Mutating a minibinder against a YceI-like protein

The target was a lipid/polyisoprenoid-binding YceI-like domain-containing protein from an unclassified Mangrovimonas. Its binding site spanned several beta strands and the loops beside them, a surface that mixed hydrophobic side chains with charged and polar ones.

Target sequence: MLLTVSSTTGTYKINVKIHPDSQLTIVGNTNINKFNCGFDSKTLEEPIPVEFRRKGDNIYFKKAKLKLNTYLFDCGKKLINKDFQDLIKAETYPDIYLILKEVIPSTTDKNLVNAKVDFKIAGKTKEYTVPVTYDGKDDLSISGKLQLNIRDFDLENPKKLMGLIKVDDVITINFNLHIDTI

Starting binder, 65 residues: QKEFTEEEIIEIAELMKGYSPFELALLRKIARAIVKNGMEVDTSDLDPEDLMVLQALIAMEEKEQ

Structure prediction before any mutation:
Amino acid sequence: MLLTVSSTTGTYKINVKIHPDSQLTIVGNTNINKFNCGFDSKTLEEPIPVEFRRKGDNIYFKKAKLKLNTYLFDCGKKLINKDFQDLIKAETYPDIYLILKEVIPSTTDKNLVNAKVDFKIAGKTKEYTVPVTYDGKDDLSISGKLQLNIRDFDLENPKKLMGLIKVDDVITINFNLHIDTI
Amino acid sequence: QKEFTEEEIIEIAELMKGYSPFELALLRKIARAIVKNGMEVDTSDLDPEDLMVLQALIAMEEKEQ
């Protein structure tokens, strides 16, 4: 390795695997109940190539892209699965992508970071800043939740029972990811 | 296994002050994967100071093996 002083910034290049015991759920609400759609994390077998660099207190990422096949969400009932798939236009856009852009560590809570993440859903991309807690003792575990409005992606809930059942446009995404480097 | 001079150890300690707890947790995980699992990491674009810290974390992990 040639060690030189350079104006270029350093980049780490690794492969990341999401453990199959990881959890990612989408929680939705209607005027009468809640529903949960869990992603089948056992299907996340392929390592993700990730590049990141440090600058100041922040970490910047490239290629840190997680692909979630929309047909691998289970909402507990086949009819609800179909409704979810229709809502997000799964036939045309079968994959949701989560693209990690930047991690900003908290200055006051050492176990908290703010993650800037691009969500690509139904062909639209929106950036969210997600507060994330982490535990890095043995494996890197990250946990958090995000509320998003499906209208941000030009999506619209269908009316049910001639409007008697109203589905809230705001959903909550809960995650607990166990991450390994390979 | 790399041995560090006293001057290098002092420099590494000073460099690590510029790392957040999250960065150190991530880099320790990487170092452990290198030592325990034989993971290869492309360091060709890594600047010298960050490389020195990574090498130190690897050496610390090797010592625990």

All structures and effects on binding described here came from computational prediction, and none was measured.

The starting binder laid its second helix against the target's strands, with binder residues F22, L26, L27 and I30 meeting target side chains such as Y12, F52, I59 and Y134. Binder residues E23 and D50 formed salt bridges with the target's R54, and the loop after the second helix ran alongside target residues G10 to K13. Each variant was made from the best design so far, the current lead, and compared with it. Mutated positions always belong to the binder.

1. The first variant combined F to L at position 22 with D to E at position 50, and its engagement with the target was predicted to be impaired. In the second helix, the leucine kept the phenylalanine's contacts with target residues I59, V113 and Y134, but traded V103 for P105 and lost a backbone hydrogen bond to Y134. In the third helix, the longer acid gave up the salt bridge to the target's R54 and hydrogen bonded to T9 and G10 instead. Either a less well filled hydrophobic patch or the lost charge pair could have been responsible. The starting design remained the lead.

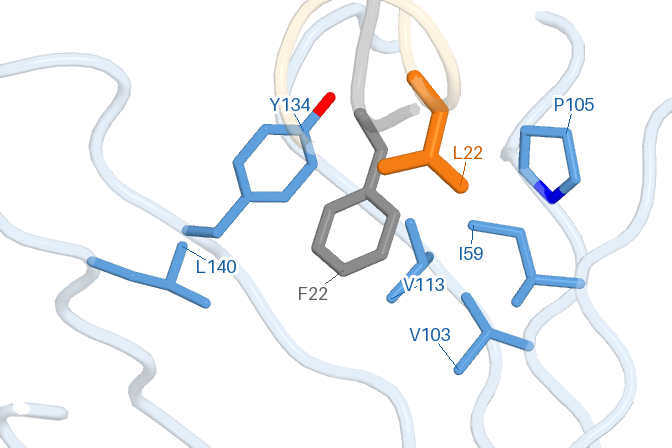
F to L at position 22, with the old side chain in gray, the new one in orange, and target residues including I59, V103, V113 and Y134 in blue. Only one of the repeated predictions is pictured each time, with dashes for its possible hydrogen bonds; the text goes by what most predictions agree on, which may be fewer bonds.

2. P to F at position 48 yielded a looser binder in the prediction and was dropped. Neither residue, at the start of the third helix, made a lasting contact with the target, and the contacts did not explain the decline. Proline often suits the first turn of a helix, so the cost may have lain in the binder's own shape.

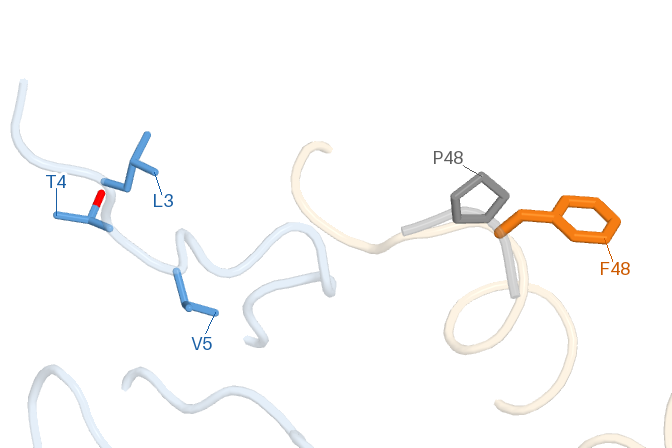
P to F at position 48, shown with target residues L3, T4 and V5.

3. The variant with L to S at position 46 behaved as a severely compromised binder in the model. The leucine had reached from the binder's loop to rest against the target's G10 and Y12. With serine, the binder could not be placed reliably, so there were no new contacts to inspect. A small polar side chain probably could not replace leucine's hydrophobic surface against the tyrosine ring, and the leucine stayed.

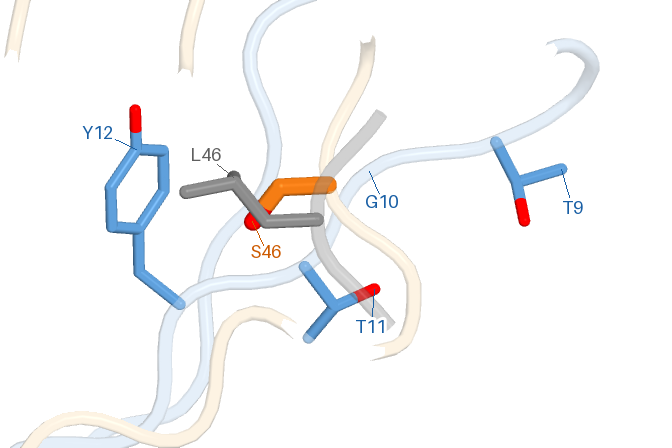
L to S at position 46, shown with target residues T9, G10, T11 and Y12.

4. The variant with A to T at position 25 was set against the current lead, and its predicted binding was superior. The alanine, in the second helix, had only grazed the target's Y134 and G136, whereas threonine settled against Y134. Its extra bulk plausibly filled a small gap. Nearby, the binder's K29 exchanged its salt bridges to target residues D139 and D180 for contacts with G136 and T181. This variant became the lead.

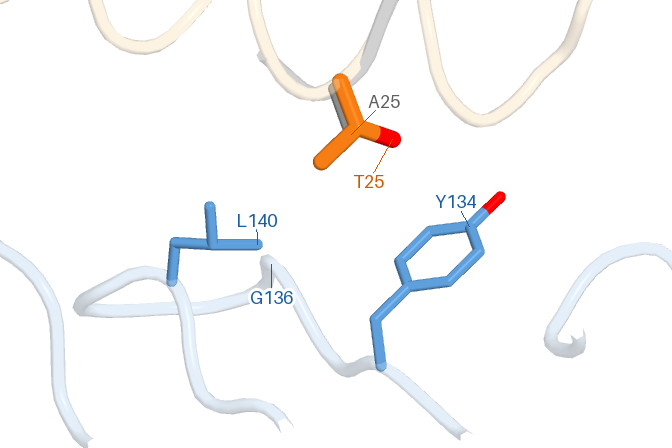
A to T at position 25, shown with target residues Y134, G136 and L140.

5. Introduced together, K to V at position 29 and M to V at position 39 were a large improvement for predicted binding. The lysine, in the second helix, had touched target residues G136 and L140 and hydrogen bonded to the backbone of their loop. Valine lay against G136, D139 and L140, while the binder's R32 gained hydrogen bonds to the target backbone at G136, K137 and D138. In the binder's loop, V39 kept the methionine's target partners, T181 and I182. A compact residue at 29 may have let the target loop nestle against R32, but neither mutation was tested alone, so the credit could not be divided. Both were carried forward.

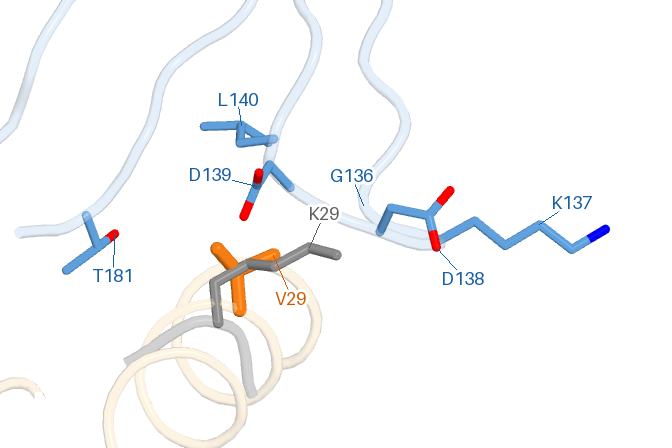
K to V at position 29, shown with target residues G136 to L140 and T181.

6. Predicted binding after D to E at position 47 was about the same. The aspartate, in the binder's loop, had brushed the target's T8 and G10, and glutamate made similarly faint contact with T9 and G10. A slightly longer acid apparently offered these uncharged residues nothing new, and the lead was unchanged.

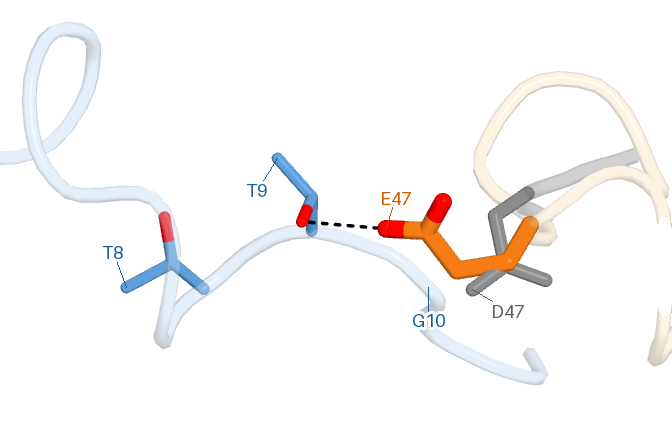
D to E at position 47, shown with target residues T8, T9 and G10.

7. When the binder took on E to K at position 23 and L to F at position 46, its modelled engagement was badly impaired. E23, in the second helix, had lain against the target's I59 and R54 and paired with the arginine's charge, while L46 had touched the target's Y12. The variant gave no trustworthy arrangement of the complex. Lysine may have been repelled by R54, or the rigid phenylalanine may have fitted poorly beside Y12, or both. Neither mutation was kept.

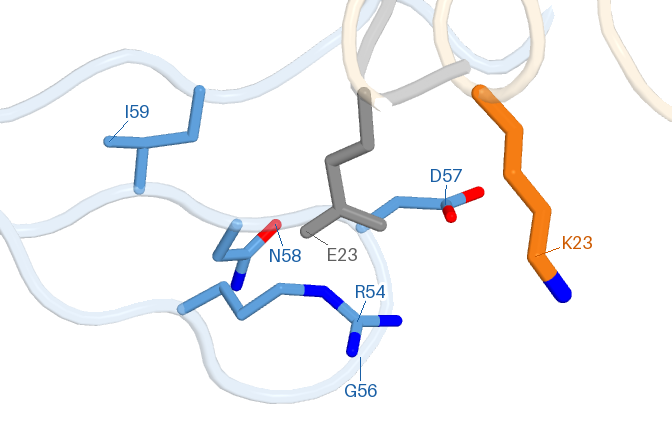
E to K at position 23, shown with target residues including R54, D57 and I59.

8. D to Y at position 47 yielded a binder predicted to be tighter. Where aspartate had hardly reached the target, tyrosine lay along its T8, T9 and G10, and the binder's D45 gained a backbone-to-backbone hydrogen bond with the target's T9. Since glutamate had made no real difference here, the likely advantage was the broad ring, which can cover a stretch of small residues and exposed backbone. This variant became the lead.

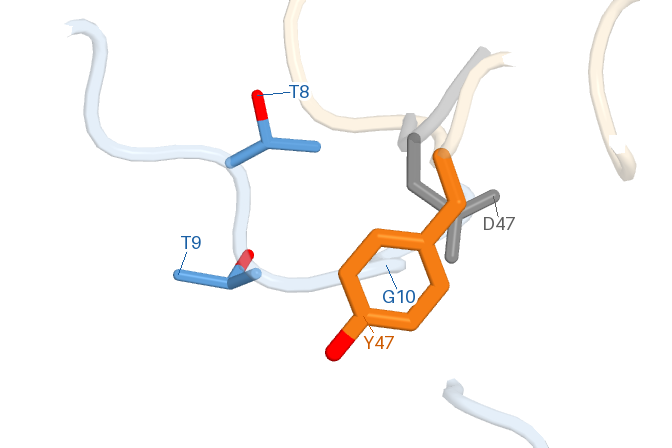
D to Y at position 47, shown with target residues T8, T9 and G10.

9. The variant with E to F at position 23 and D to Q at position 45 behaved, in the model, much like the current lead. Phenylalanine lost the salt bridge to the target's R54 but still touched R54 and I59, and also reached Y12. In the binder's loop, glutamine lost the salt bridge to the target's K13, kept the backbone pairing with T9 to T11 and added hydrogen bonds to T9. New contacts may have offset the lost charge pairs, and the lead stayed as it was.

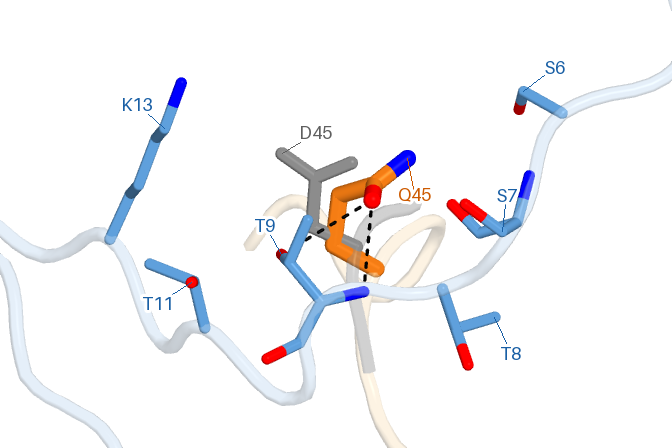
D to Q at position 45, shown with target residues S6 to T9, T11 and K13.

10. D to Q at position 45 was then set against the current lead on its own, and computed binding was essentially indistinguishable. The salt bridge to the target's K13 again gave way to hydrogen bonds with T9, while backbone pairing with G10 and T11 persisted. This suggested that the position worked largely through its backbone, which either residue could supply. The lead kept its aspartate.

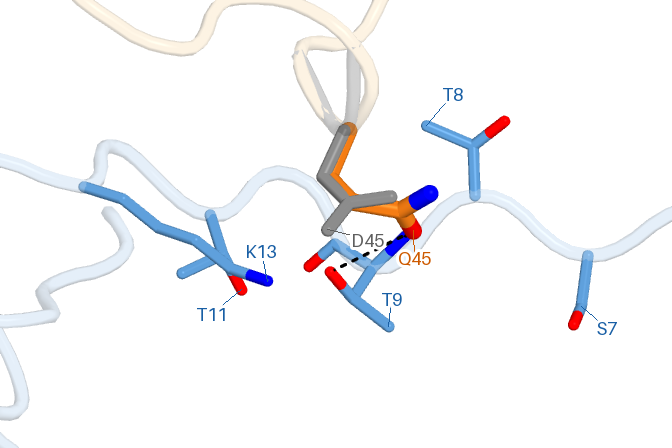
D to Q at position 45, shown with target residues S7 to T9, T11 and K13.

11. Introduced alone, E to F at position 23 was a roughly neutral change for predicted binding. The ring touched the target's Y12, R54 and I59, and the binder's E49 picked up a salt bridge with R54, although binder G18 lost its hydrogen bond to that arginine. The original charge pair thus seemed replaceable, perhaps because hydrophobic contact and another acid made up for it. The mutation was not adopted.

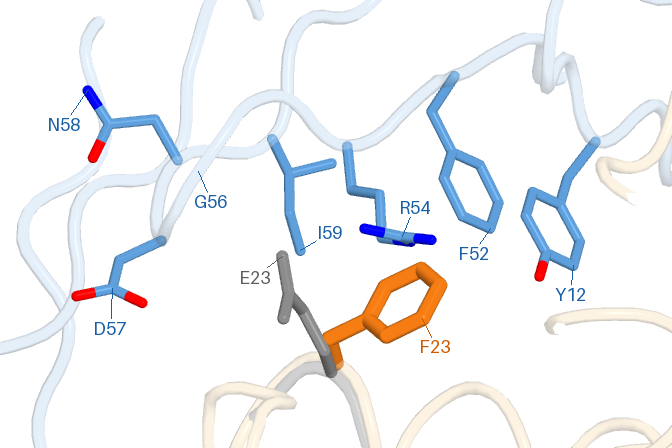
E to F at position 23, shown with target residues including Y12, F52, R54 and I59.

12. Modelled binding after L to P at position 26 and V to I at position 29 was weaker. Proline kept the leucine's contact with the target's F52 but lost L140, while isoleucine kept L140 but lost the valine's contacts with G136 and D139. Proline lacks the backbone NH that the middle of a helix needs, so it may have distorted the second helix, and isoleucine may have been too large for the target loop. The two effects could not be separated, and both mutations were discarded.

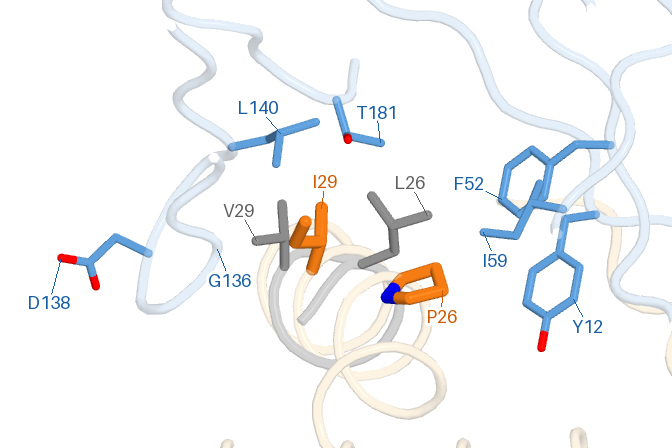
L to P at position 26 and V to I at position 29, shown with target residues including F52, G136 and L140.

13. With G to K at position 18, the binder's engagement was predicted to be largely preserved. This residue, at the end of the first helix, hydrogen bonded to the target's R54 through its backbone both before and after the change. The lysine side chain added no contact, which probably explained the lack of effect. The lead retained glycine.

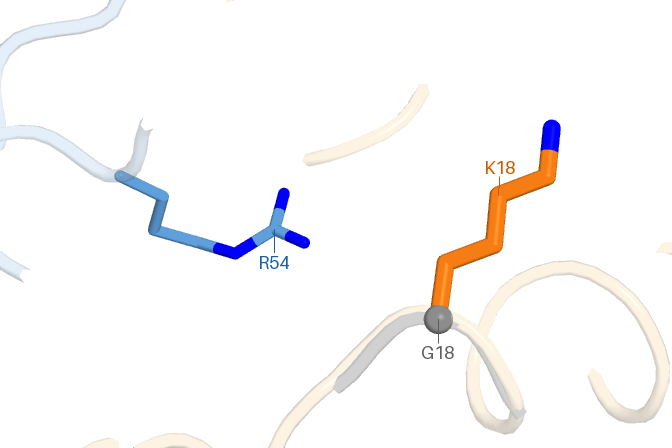
G to K at position 18, shown with target residue R54.

14. L to Q at position 46 yielded a binder expected to be looser. Glutamine still touched the target's Y12 and added hydrogen bonds to Y12 and the backbone of T11. Polar groups must shed water to form such bonds, however, and the exchange may have been worth less than leucine's hydrophobic contact. That reading also fitted the earlier result with serine, and the leucine stayed.

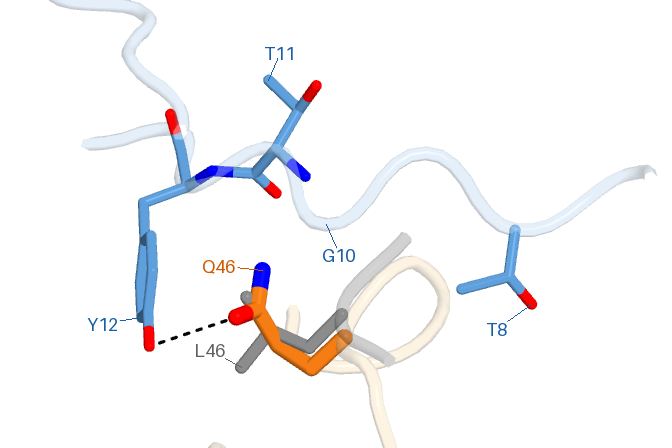
L to Q at position 46, shown with target residues T8, G10, T11 and Y12.

15. The variant with P to K at position 21 behaved in the prediction as a binder about equivalent to the current lead. At the start of the second helix, lysine kept the proline's contact with the target's K110 and added a hydrogen bond to N111. A bond from a flexible side chain to a loop may simply have been worth little. The mutation was not carried forward.

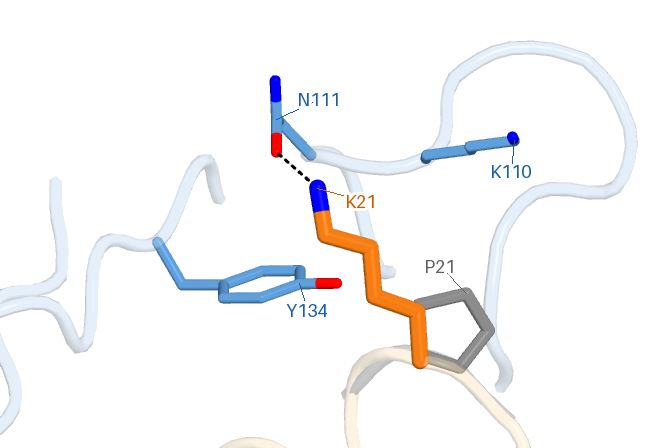
P to K at position 21, shown with target residues K110, N111 and Y134.

The best design overall was variant 8, which carried A to T at position 25, K to V at position 29, M to V at position 39 and D to Y at position 47. It was predicted to bind far better than the starting design, and its interface was modelled with confidence.

Final binder: QKEFTEEEIIEIAELMKGYSPFELTLLRVIARAIVKNGVEVDTSDLYPEDLMVLQALIAMEEKEQ

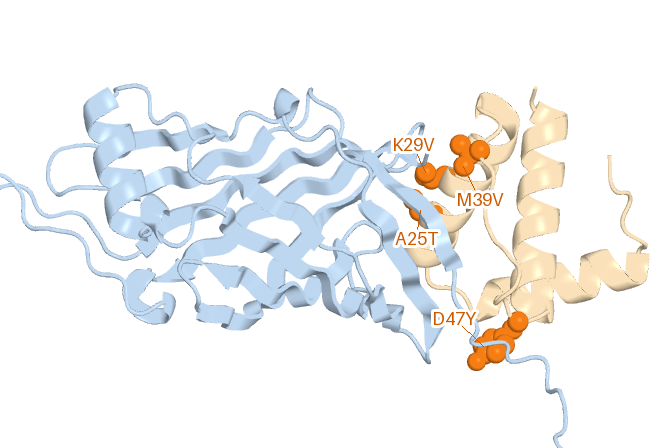
The whole final complex, with the target in pale blue, the binder in pale orange and the side chains that differ from the start as orange spheres.

For this target, the predictions favored a helix with a mostly hydrophobic face against the strands. Binder residues F22, L26, L27 and I30 formed that face, and threonine did better than alanine at 25, beside the target's Y134. Compact valines at 29 and 39 were favored as a pair, with the binder's R32 holding the backbone of the target loop from G136 to D138.

Along target residues T8 to Y12, the predictions favored a binder loop with backbone pairing at 45, leucine at 46 and tyrosine rather than an acid at 47. They tolerated glutamine at 45, lysine at 18 or 21, and phenylalanine at 23, where another acid stepped in to pair with the target's R54, but none of these brought a gain. They argued against polar residues at 46, even one that added hydrogen bonds, and against phenylalanine in place of the proline at 48. Leucine at 22 with glutamate at 50, lysine at 23 with phenylalanine at 46, and proline at 26 with isoleucine at 29 were also disfavored, though each was tested only as a pair.